Editing a minibinder against a DUF6894 protein

The target is a DUF6894 domain-containing protein from Alphaproteobacteria.

Target sequence: MPRFFLHQQTRTSRIDDPEGSDLPDLAAARGEAVRAARQLLAAALLEGVDPQGVGFEISDEWGCNLLYVAFRDVLPPSFCDPPVGTAW

Starting binder sequence: QTLRIEDAALGATIRPESHRRHDRYNFILVIRDENGNVLDVGLIRMRRETASREAVAERARAVAAQILAAQ

Folding the sequences together gives this model.
Amino acid sequence: MPRFFLHQQTRTSRIDDPEGSDLPDLAAARGEAVRAARQLLAAALLEGVDPQGVGFEISDEWGCNLLYVAFRDVLPPSFCDPPVGTAW
Amino acid sequence: QTLRIEDAALGATIRPESHRRHDRYNFILVIRDENGNVLDVGLIRMRRETASREAVAERARAVAAQILAAQ
């Protein structure tokens, strides 16, 4: 099973993932990153911290950067839909 | 499972809160100054078999130190 590293970008820092996760494919790794980013976003909102710049960089075991998941990419689709009856 | 870890040695109170997922824990760190103002938040992912109060505290101090140095 491939190993993926979910490196965290905080508002001010980059924190490497020292353990990695054994996941079946990149889509699964993205799913884990989305869930982790949502946890960070929730914490940021509760604490009043600007979540801009927060996200996860997904790398493989050879250090190749495969994908970046920004906090704005983890909102449920309904958060991005315009309200009924309003212009965007 | 919720864990609270406070470490005044860093000049900030660290309060990780854990959520169990599959075979690992995700801990949320809230990093505060001595006045209680939140400086940043962070996340620690640890495998269940390696997570202990001591291991979480050590990782939390390291992450907090990085964030504080970047302030």

All structures and binding outcomes here are computed predictions, not experimental measurements.

1. In predicted binding, is the D40G+M46L mutant an improvement or a regression over the starting sequence? Neither; it performs on par. Both edits lie in the binder's fourth strand. Glycine gives up the hydrogen bond from D40 to target T12, while L46, like the methionine, only grazes target E19. That bond appears dispensable here. The starting design remains the parent sequence, on which the next edits are made.

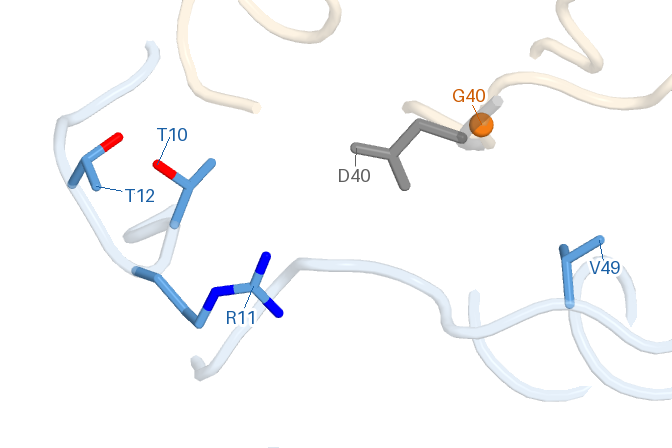
D40G beside target T10, R11, T12 and V49, with the old side chain gray, the new one orange and target residues blue. Only one of the repeated predictions is pictured each time, with dashes for its possible hydrogen bonds; the text follows the consensus of the predictions, so the two can differ.

2. Would L39Q+I67Y be a step backward for this binder? No, the prediction is more like standing still. Binder position 39 loses its backbone hydrogen bond to target R11. On the helix, Y67 keeps the isoleucine's contact with target I15 and adds a hydrogen bond to target Q8. Gains and losses may cancel, and neither edit is kept.

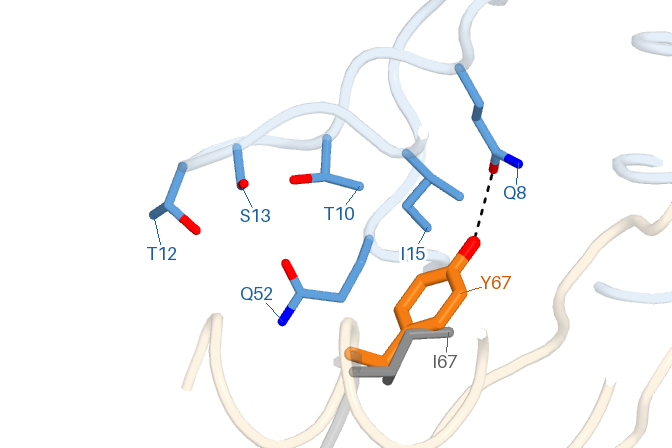
I67Y with target Q8, T10, I15 and Q52.

3. Does G42I+Q66W push the predicted affinity up or down? Down. In the fourth strand, I42 rests against target T10, where glycine only skimmed target Q8 and L40. On the helix, W66 lies against target I15 but gives up the glutamine's hydrogen bond to the backbone of target R14. Binder V41 also loses target A44 and E47. The added bulk may unsettle the strand, though neither edit can be blamed alone.

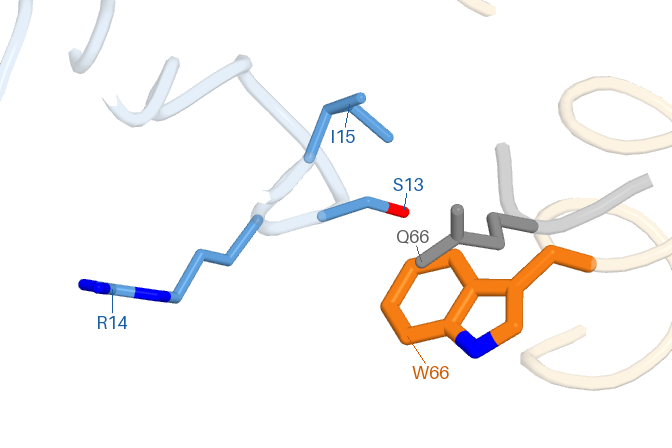
Q66W with target S13, R14 and I15.

4. What is the verdict on G11R+D40F? Neutral, as modelled. Binder position 11 has no lasting contact with either side chain. F40 trades the hydrogen bond to target T12 for packing against target Q8, T10 and I15, so an aromatic surface may stand in for a polar contact here. The parent sequence is unchanged.

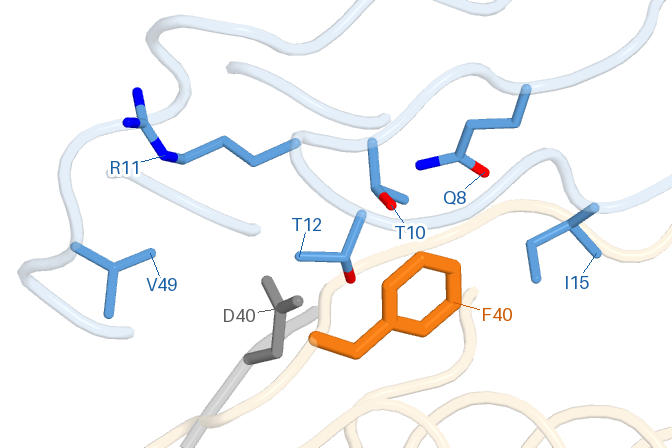
D40F among target Q8, T10, T12 and I15.

5. Suppose a binder must be at least as good as the parent sequence. Does L10Y+Y25R+T50R clear that bar? Yes, and it is predicted to surpass it. Binder positions 10 and 25 hold no stable contact before or after, and loop residue R50 only brushes target E19, to which threonine was hydrogen-bonded. Elsewhere, binder S18 and H19 gain hydrogen bonds to target Q39 and E32, respectively. Contacts at the edited sites do not explain the gain. All three edits enter the parent sequence.

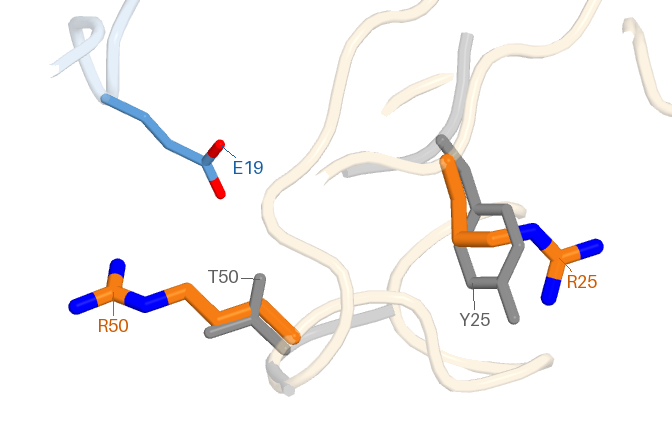
T50R and Y25R, shown with target E19.

6. Is V30R+D40F an improvement or a regression in computed binding? A regression. In the third strand, R30 keeps the valine's contact with target E47 and adds a salt bridge. F40, however, forfeits the aspartate's hydrogen bonds to target T10 and T12 and this time finds no steady partner. The binder shifts, losing the bonds just gained by its S18 and H19, which may outweigh the new charge pair.

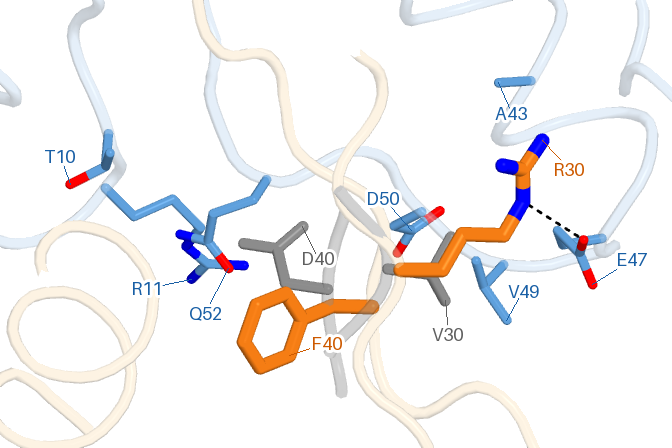
D40F and V30R with target T10, R11, E47 and V49.

7. Would N26K+R45K set this binder back? No, its predicted binding stays about level. In the third strand, K26 retains the hydrogen bond to target Q39 and adds a salt bridge to target E32. K45 still bonds to target S21 but lacks the arginine's salt bridges to target D17 and E32 and its contact with target L6. One lysine may partly cover for the other by taking over the pairing with target E32. Neither is kept.

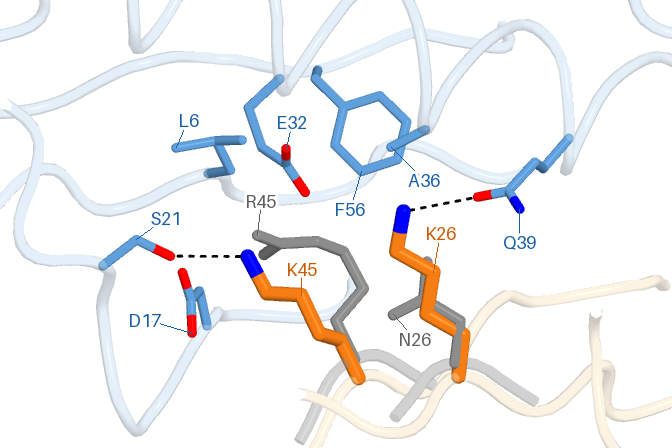
R45K and N26K with target D17, S21, E32 and Q39.

8. Which way is E34R+L43I expected to move affinity, up or down? Up. Binder loop position 34 has no steady partner either way. In the fourth strand, I43 preserves the leucine's backbone hydrogen bond to target Q8 and its contact with target A36, and also reaches target Q39 and F56. Isoleucine branches near the backbone, which suits strands and may fit this spot better, although a contribution from R34 cannot be excluded. Both edits are carried forward.

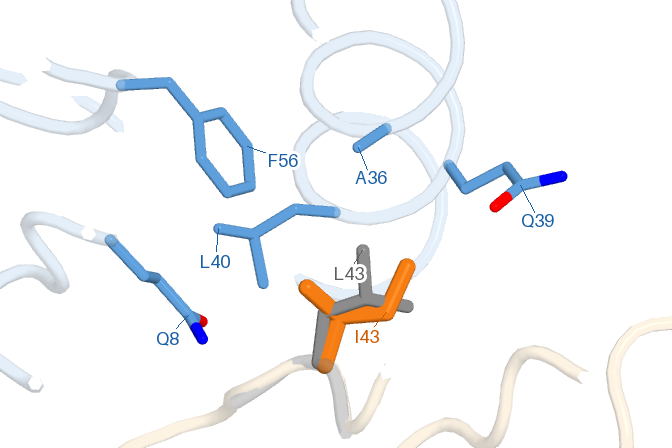
L43I among target Q8, A36, Q39, L40 and F56.

9. What is the verdict on E17N+R59L? Strongly detrimental, by prediction. Loop residue N17 touches target Q39 as glutamate did. On the helix, L59 still meets target P18, but its hydrocarbon side chain cannot replace the arginine's hydrogen bond to the backbone of target D16. That loss, along with a positive charge near an acidic loop, is a plausible cause, though the edits are not tested apart.

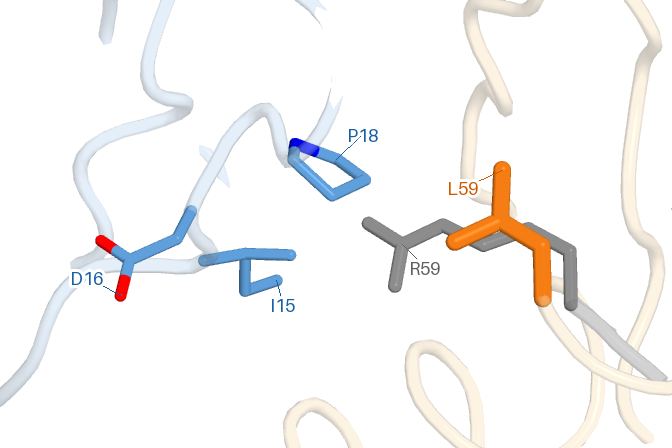
R59L beside target I15, D16 and P18.

10. Is N26H+D40G at least as good as the parent sequence? Yes, it matches it in predicted binding. H26 hydrogen-bonds to target Q39, as asparagine did. G40 sheds the aspartate's contacts with target T10, R11 and T12, while binder R47 gains packing and a backbone hydrogen bond with target E19, perhaps in compensation. Glycine again seems tolerable at 40, but the parent sequence stays.

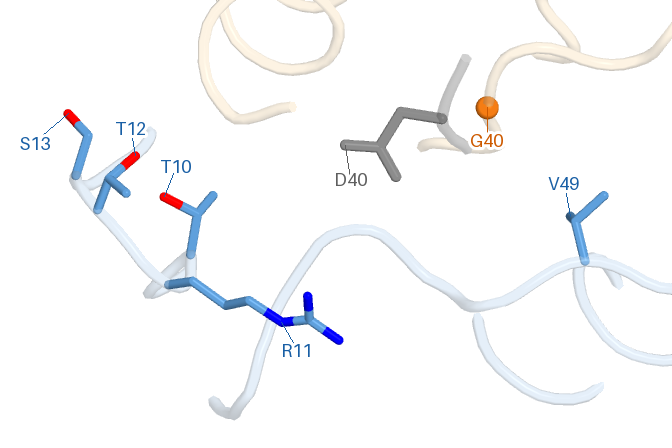
D40G with target T10, R11, T12 and S13.

11. In modelled binding, does D40A+I43V improve on the parent sequence or regress? It regresses. A40 loses the aspartate's hydrogen bonds and only grazes target Q52. V43, a carbon smaller than isoleucine, touches target L40 in place of target A36, Q39 and F56, and loses the backbone bond to target Q8. Since glycine is tolerated at 40, reduced packing at 43 is a reasonable suspect, but alanine may carry its own cost.

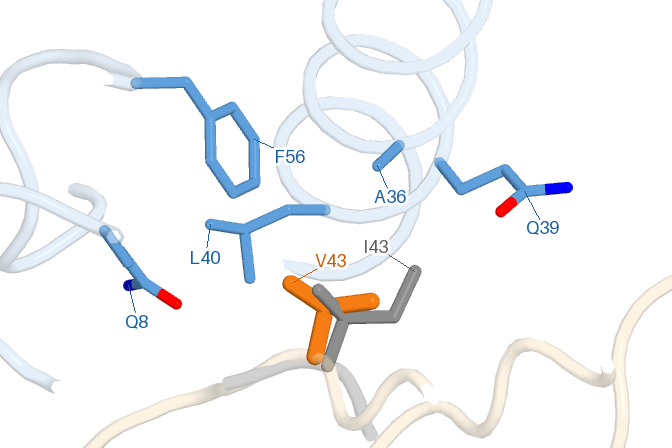
I43V with target Q8, A36, Q39, L40 and F56.

12. Would V30P+R50E be a step backward? Yes, predicted binding worsens sharply. P30 nearly loses the valine's contact with target E47, and proline lacks the backbone NH that helps strands pair. In the current parent sequence, R50 forms a salt bridge with target E19; E50 sets one negative charge beside another instead. Either change could account for the damage.

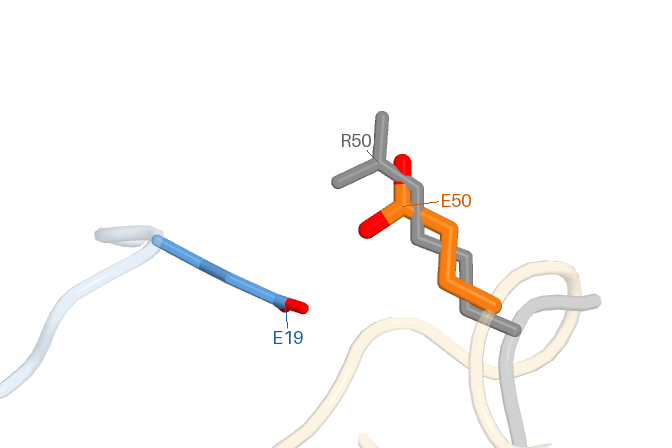
R50E next to target E19.

13. Does Q66W+I67L push the computed affinity up or down? Up. Where glutamine made only glancing contact, W66 spreads across target Q8, Q9, T10, R14 and I15 and hydrogen-bonds to target S13. Its broad ring seems well suited to these target strands. L67 gives up the isoleucine's packing on target I15, possibly making room. Q66W also appears in the poorer mutant 3, so its value seems to depend on its neighbours. Both edits join the parent sequence.

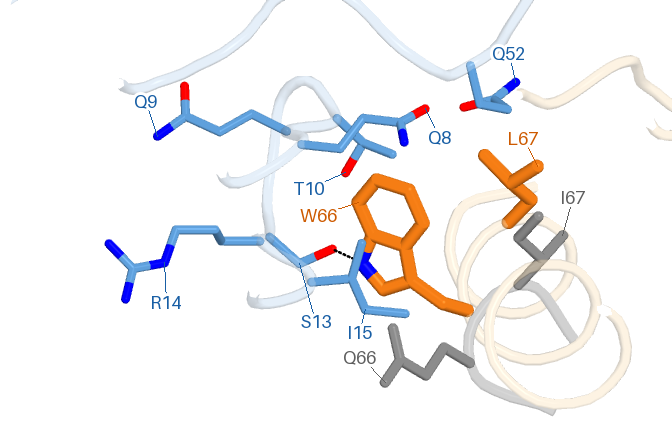
Q66W and I67L with target Q8, Q9, T10, S13, R14 and I15.

14. And the verdict on R15W+D40A? Detrimental, in the prediction. Binder R15, in the second strand, only skims target A43, and tryptophan finds no lasting contact. D40 by now rests on target Q52 and hydrogen-bonds to its backbone; alanine does neither. Both mutants containing A40 fare worse, which casts suspicion on it, but each carries a second edit.

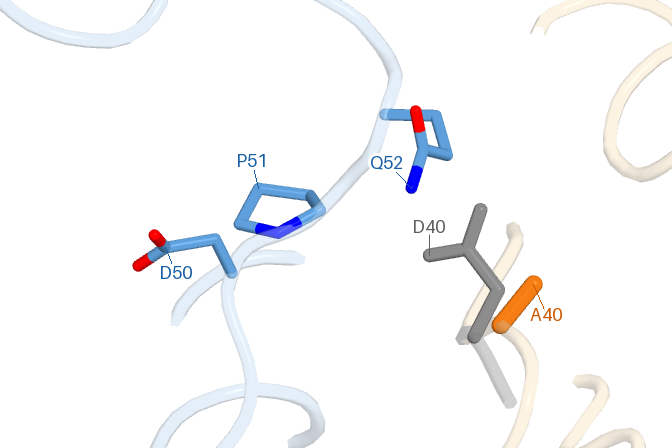
D40A near target D50, P51 and Q52.

15. Does R24P+R50K clear the bar set by the parent sequence? Yes, it is predicted to match it. P24 merely rests on target S21, whereas arginine bonded to target E19, G20 and S21. K50 stays positive but loses the salt bridge to target E19. Binder H22 gains contacts with target E32 and R35, though the contacts do not fully explain why the losses cost so little. The edits are not kept.

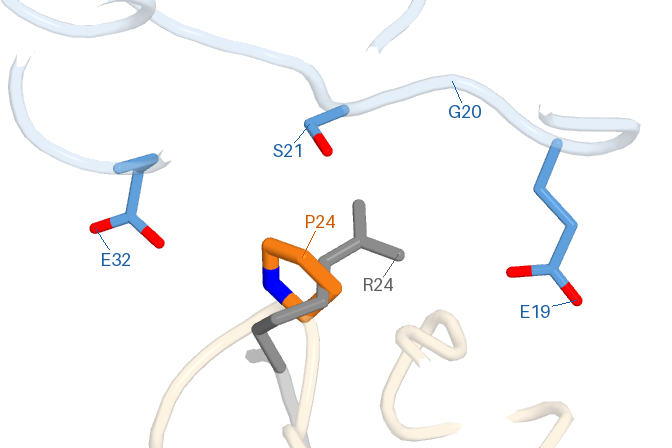
R24P with target E19, G20, S21 and E32.

16. For predicted binding, is R59Y+A70Q an improvement or a regression? A large regression. Y59 only brushes target I15, D16 and P18, which arginine held by packing and a hydrogen bond. Near the helix end, Q70 loses the alanine's contacts with target T10 and Q52, perhaps because it is too large. This second steep decline on replacing R59 suggests that its reach and charge matter, without proving it.

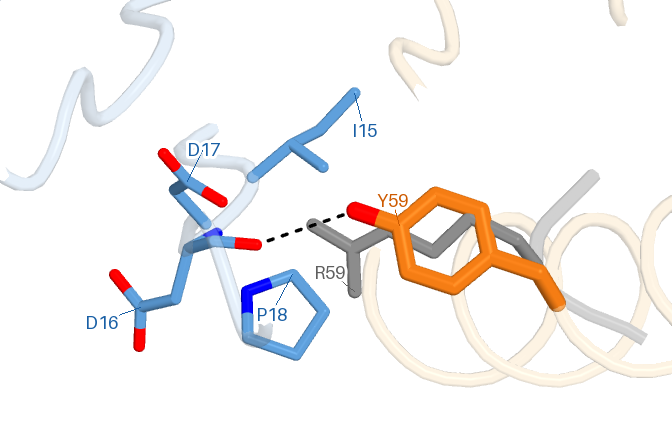
R59Y beside target I15, D16, D17 and P18.

17. Would S18Y+R45V+W66Y move this binder backward? Yes, modelled binding worsens. Loop residue Y18 keeps the backbone hydrogen bond to target Q39. Short, uncharged V45 loses the salt bridges to target D17 and E32, along with contacts to target L6, S21 and F56. Y66 retains only target I15 from the tryptophan's wide footprint. The losses at 45 and 66 probably share the blame.

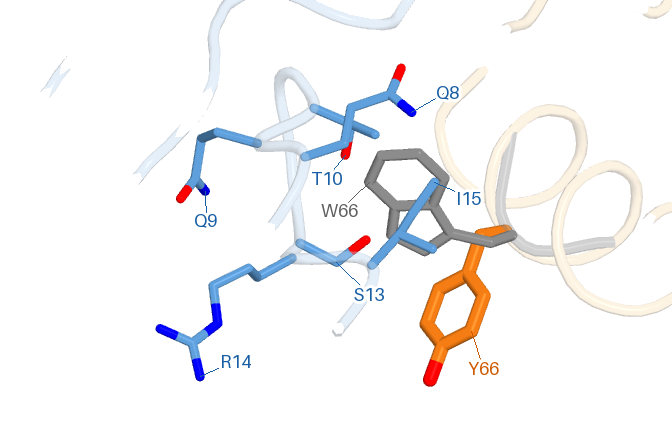
W66Y with target Q8, T10, S13, R14 and I15.

18. Is N26Q+M46Y+A70L expected to send affinity up or down? Far down. In the parent sequence, N26 bonds to target Q39, M46 grazes target E19, and A70 sits against target T10 and Q52. The mutant cannot be placed reliably on the target, so there are no new contacts to interpret. All three side chains grow, but crowding is only a guess.

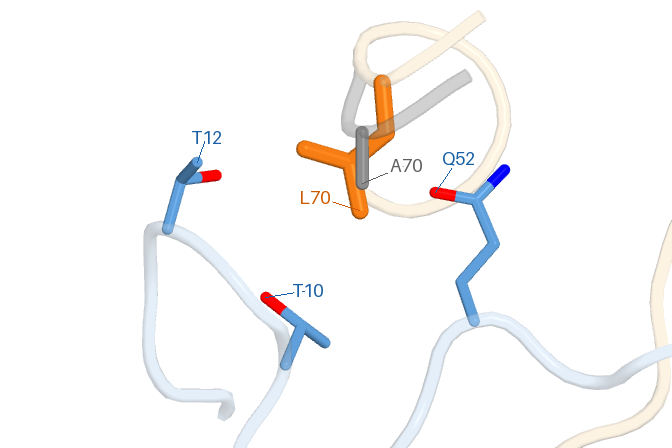
A70L with target T10, T12 and Q52.

19. What is the verdict on V30R+L67I? Detrimental, as computed. R30 again adds a salt bridge to target E47, and I67 settles against target Q52, which leucine only skimmed. Meanwhile, binder R20 and R21 lose their packing on target R35 and E32, respectively. Both mutants with R30 decline despite the charge pair, hinting that valine suits this strand better, although the edit is never made alone.

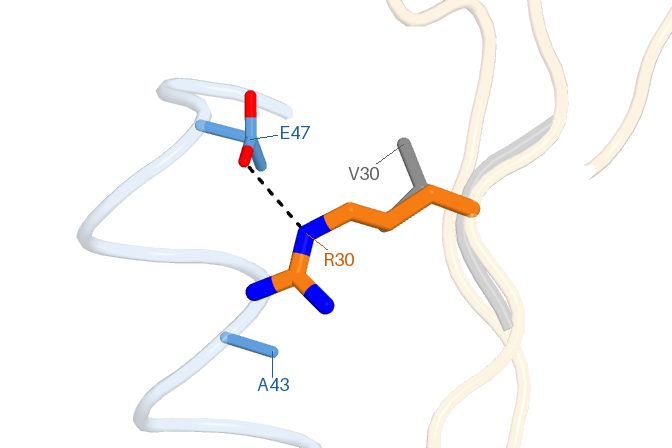
V30R beside target A43 and E47.

The best design is mutant 13, which carries L10Y+Y25R+E34R+L43I+T50R+Q66W+I67L relative to the start. It is predicted to bind far better than the starting design, and its interface is modelled with confidence.

Final binder sequence: QTLRIEDAAYGATIRPESHRRHDRRNFILVIRDRNGNVLDVGIIRMRRERASREAVAERARAVAAWLLAAQ

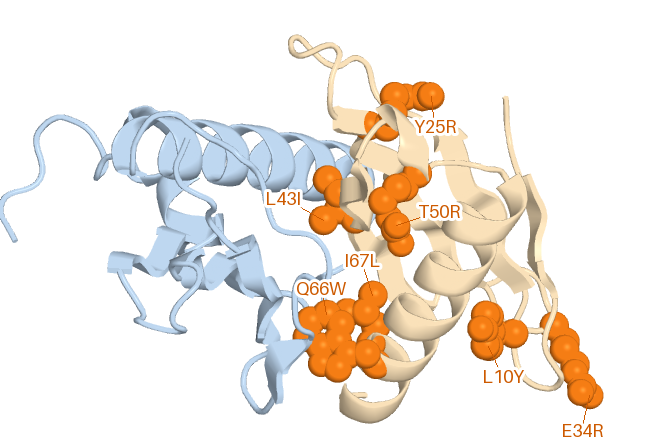
The whole final complex, with the target pale blue, the binder pale orange and side chains that differ from the start as orange spheres.

The predictions favor a binder that lays compact, branched hydrophobic side chains along the target helix running through A36, L40, A43 and E47. Binder I28, V30, V41 and I43 supply them, and I43 also makes a backbone hydrogen bond to target Q8. Nearby, binder position 26 suits a hydrogen-bonding partner for target Q39, with asparagine, histidine and lysine all serving. On the binder helix, the favored combination is W66 across the target strands, with leucine at 67 and small residues retained at 70 and at strand position 42.

Around the target's acidic D16, D17, E19 and E32, the predictions favor long, positive side chains. Binder R59 bonds to the backbone of target D16, R45 pairs with target D17 and E32, and R24 and R50 pair with target E19. There is some slack, since mutants with lysine at 45 or 50, or proline at 24, hold level.

The predictions argue against replacing binder R59, placing an acid at 50, putting proline or arginine at 30, shrinking 43 or 45 to valine, or enlarging A70. Binder position 40 tolerates glycine, gives mixed results with phenylalanine and fares worse with alanine. Every mutant combines edits, so each of these single-position preferences remains an inference.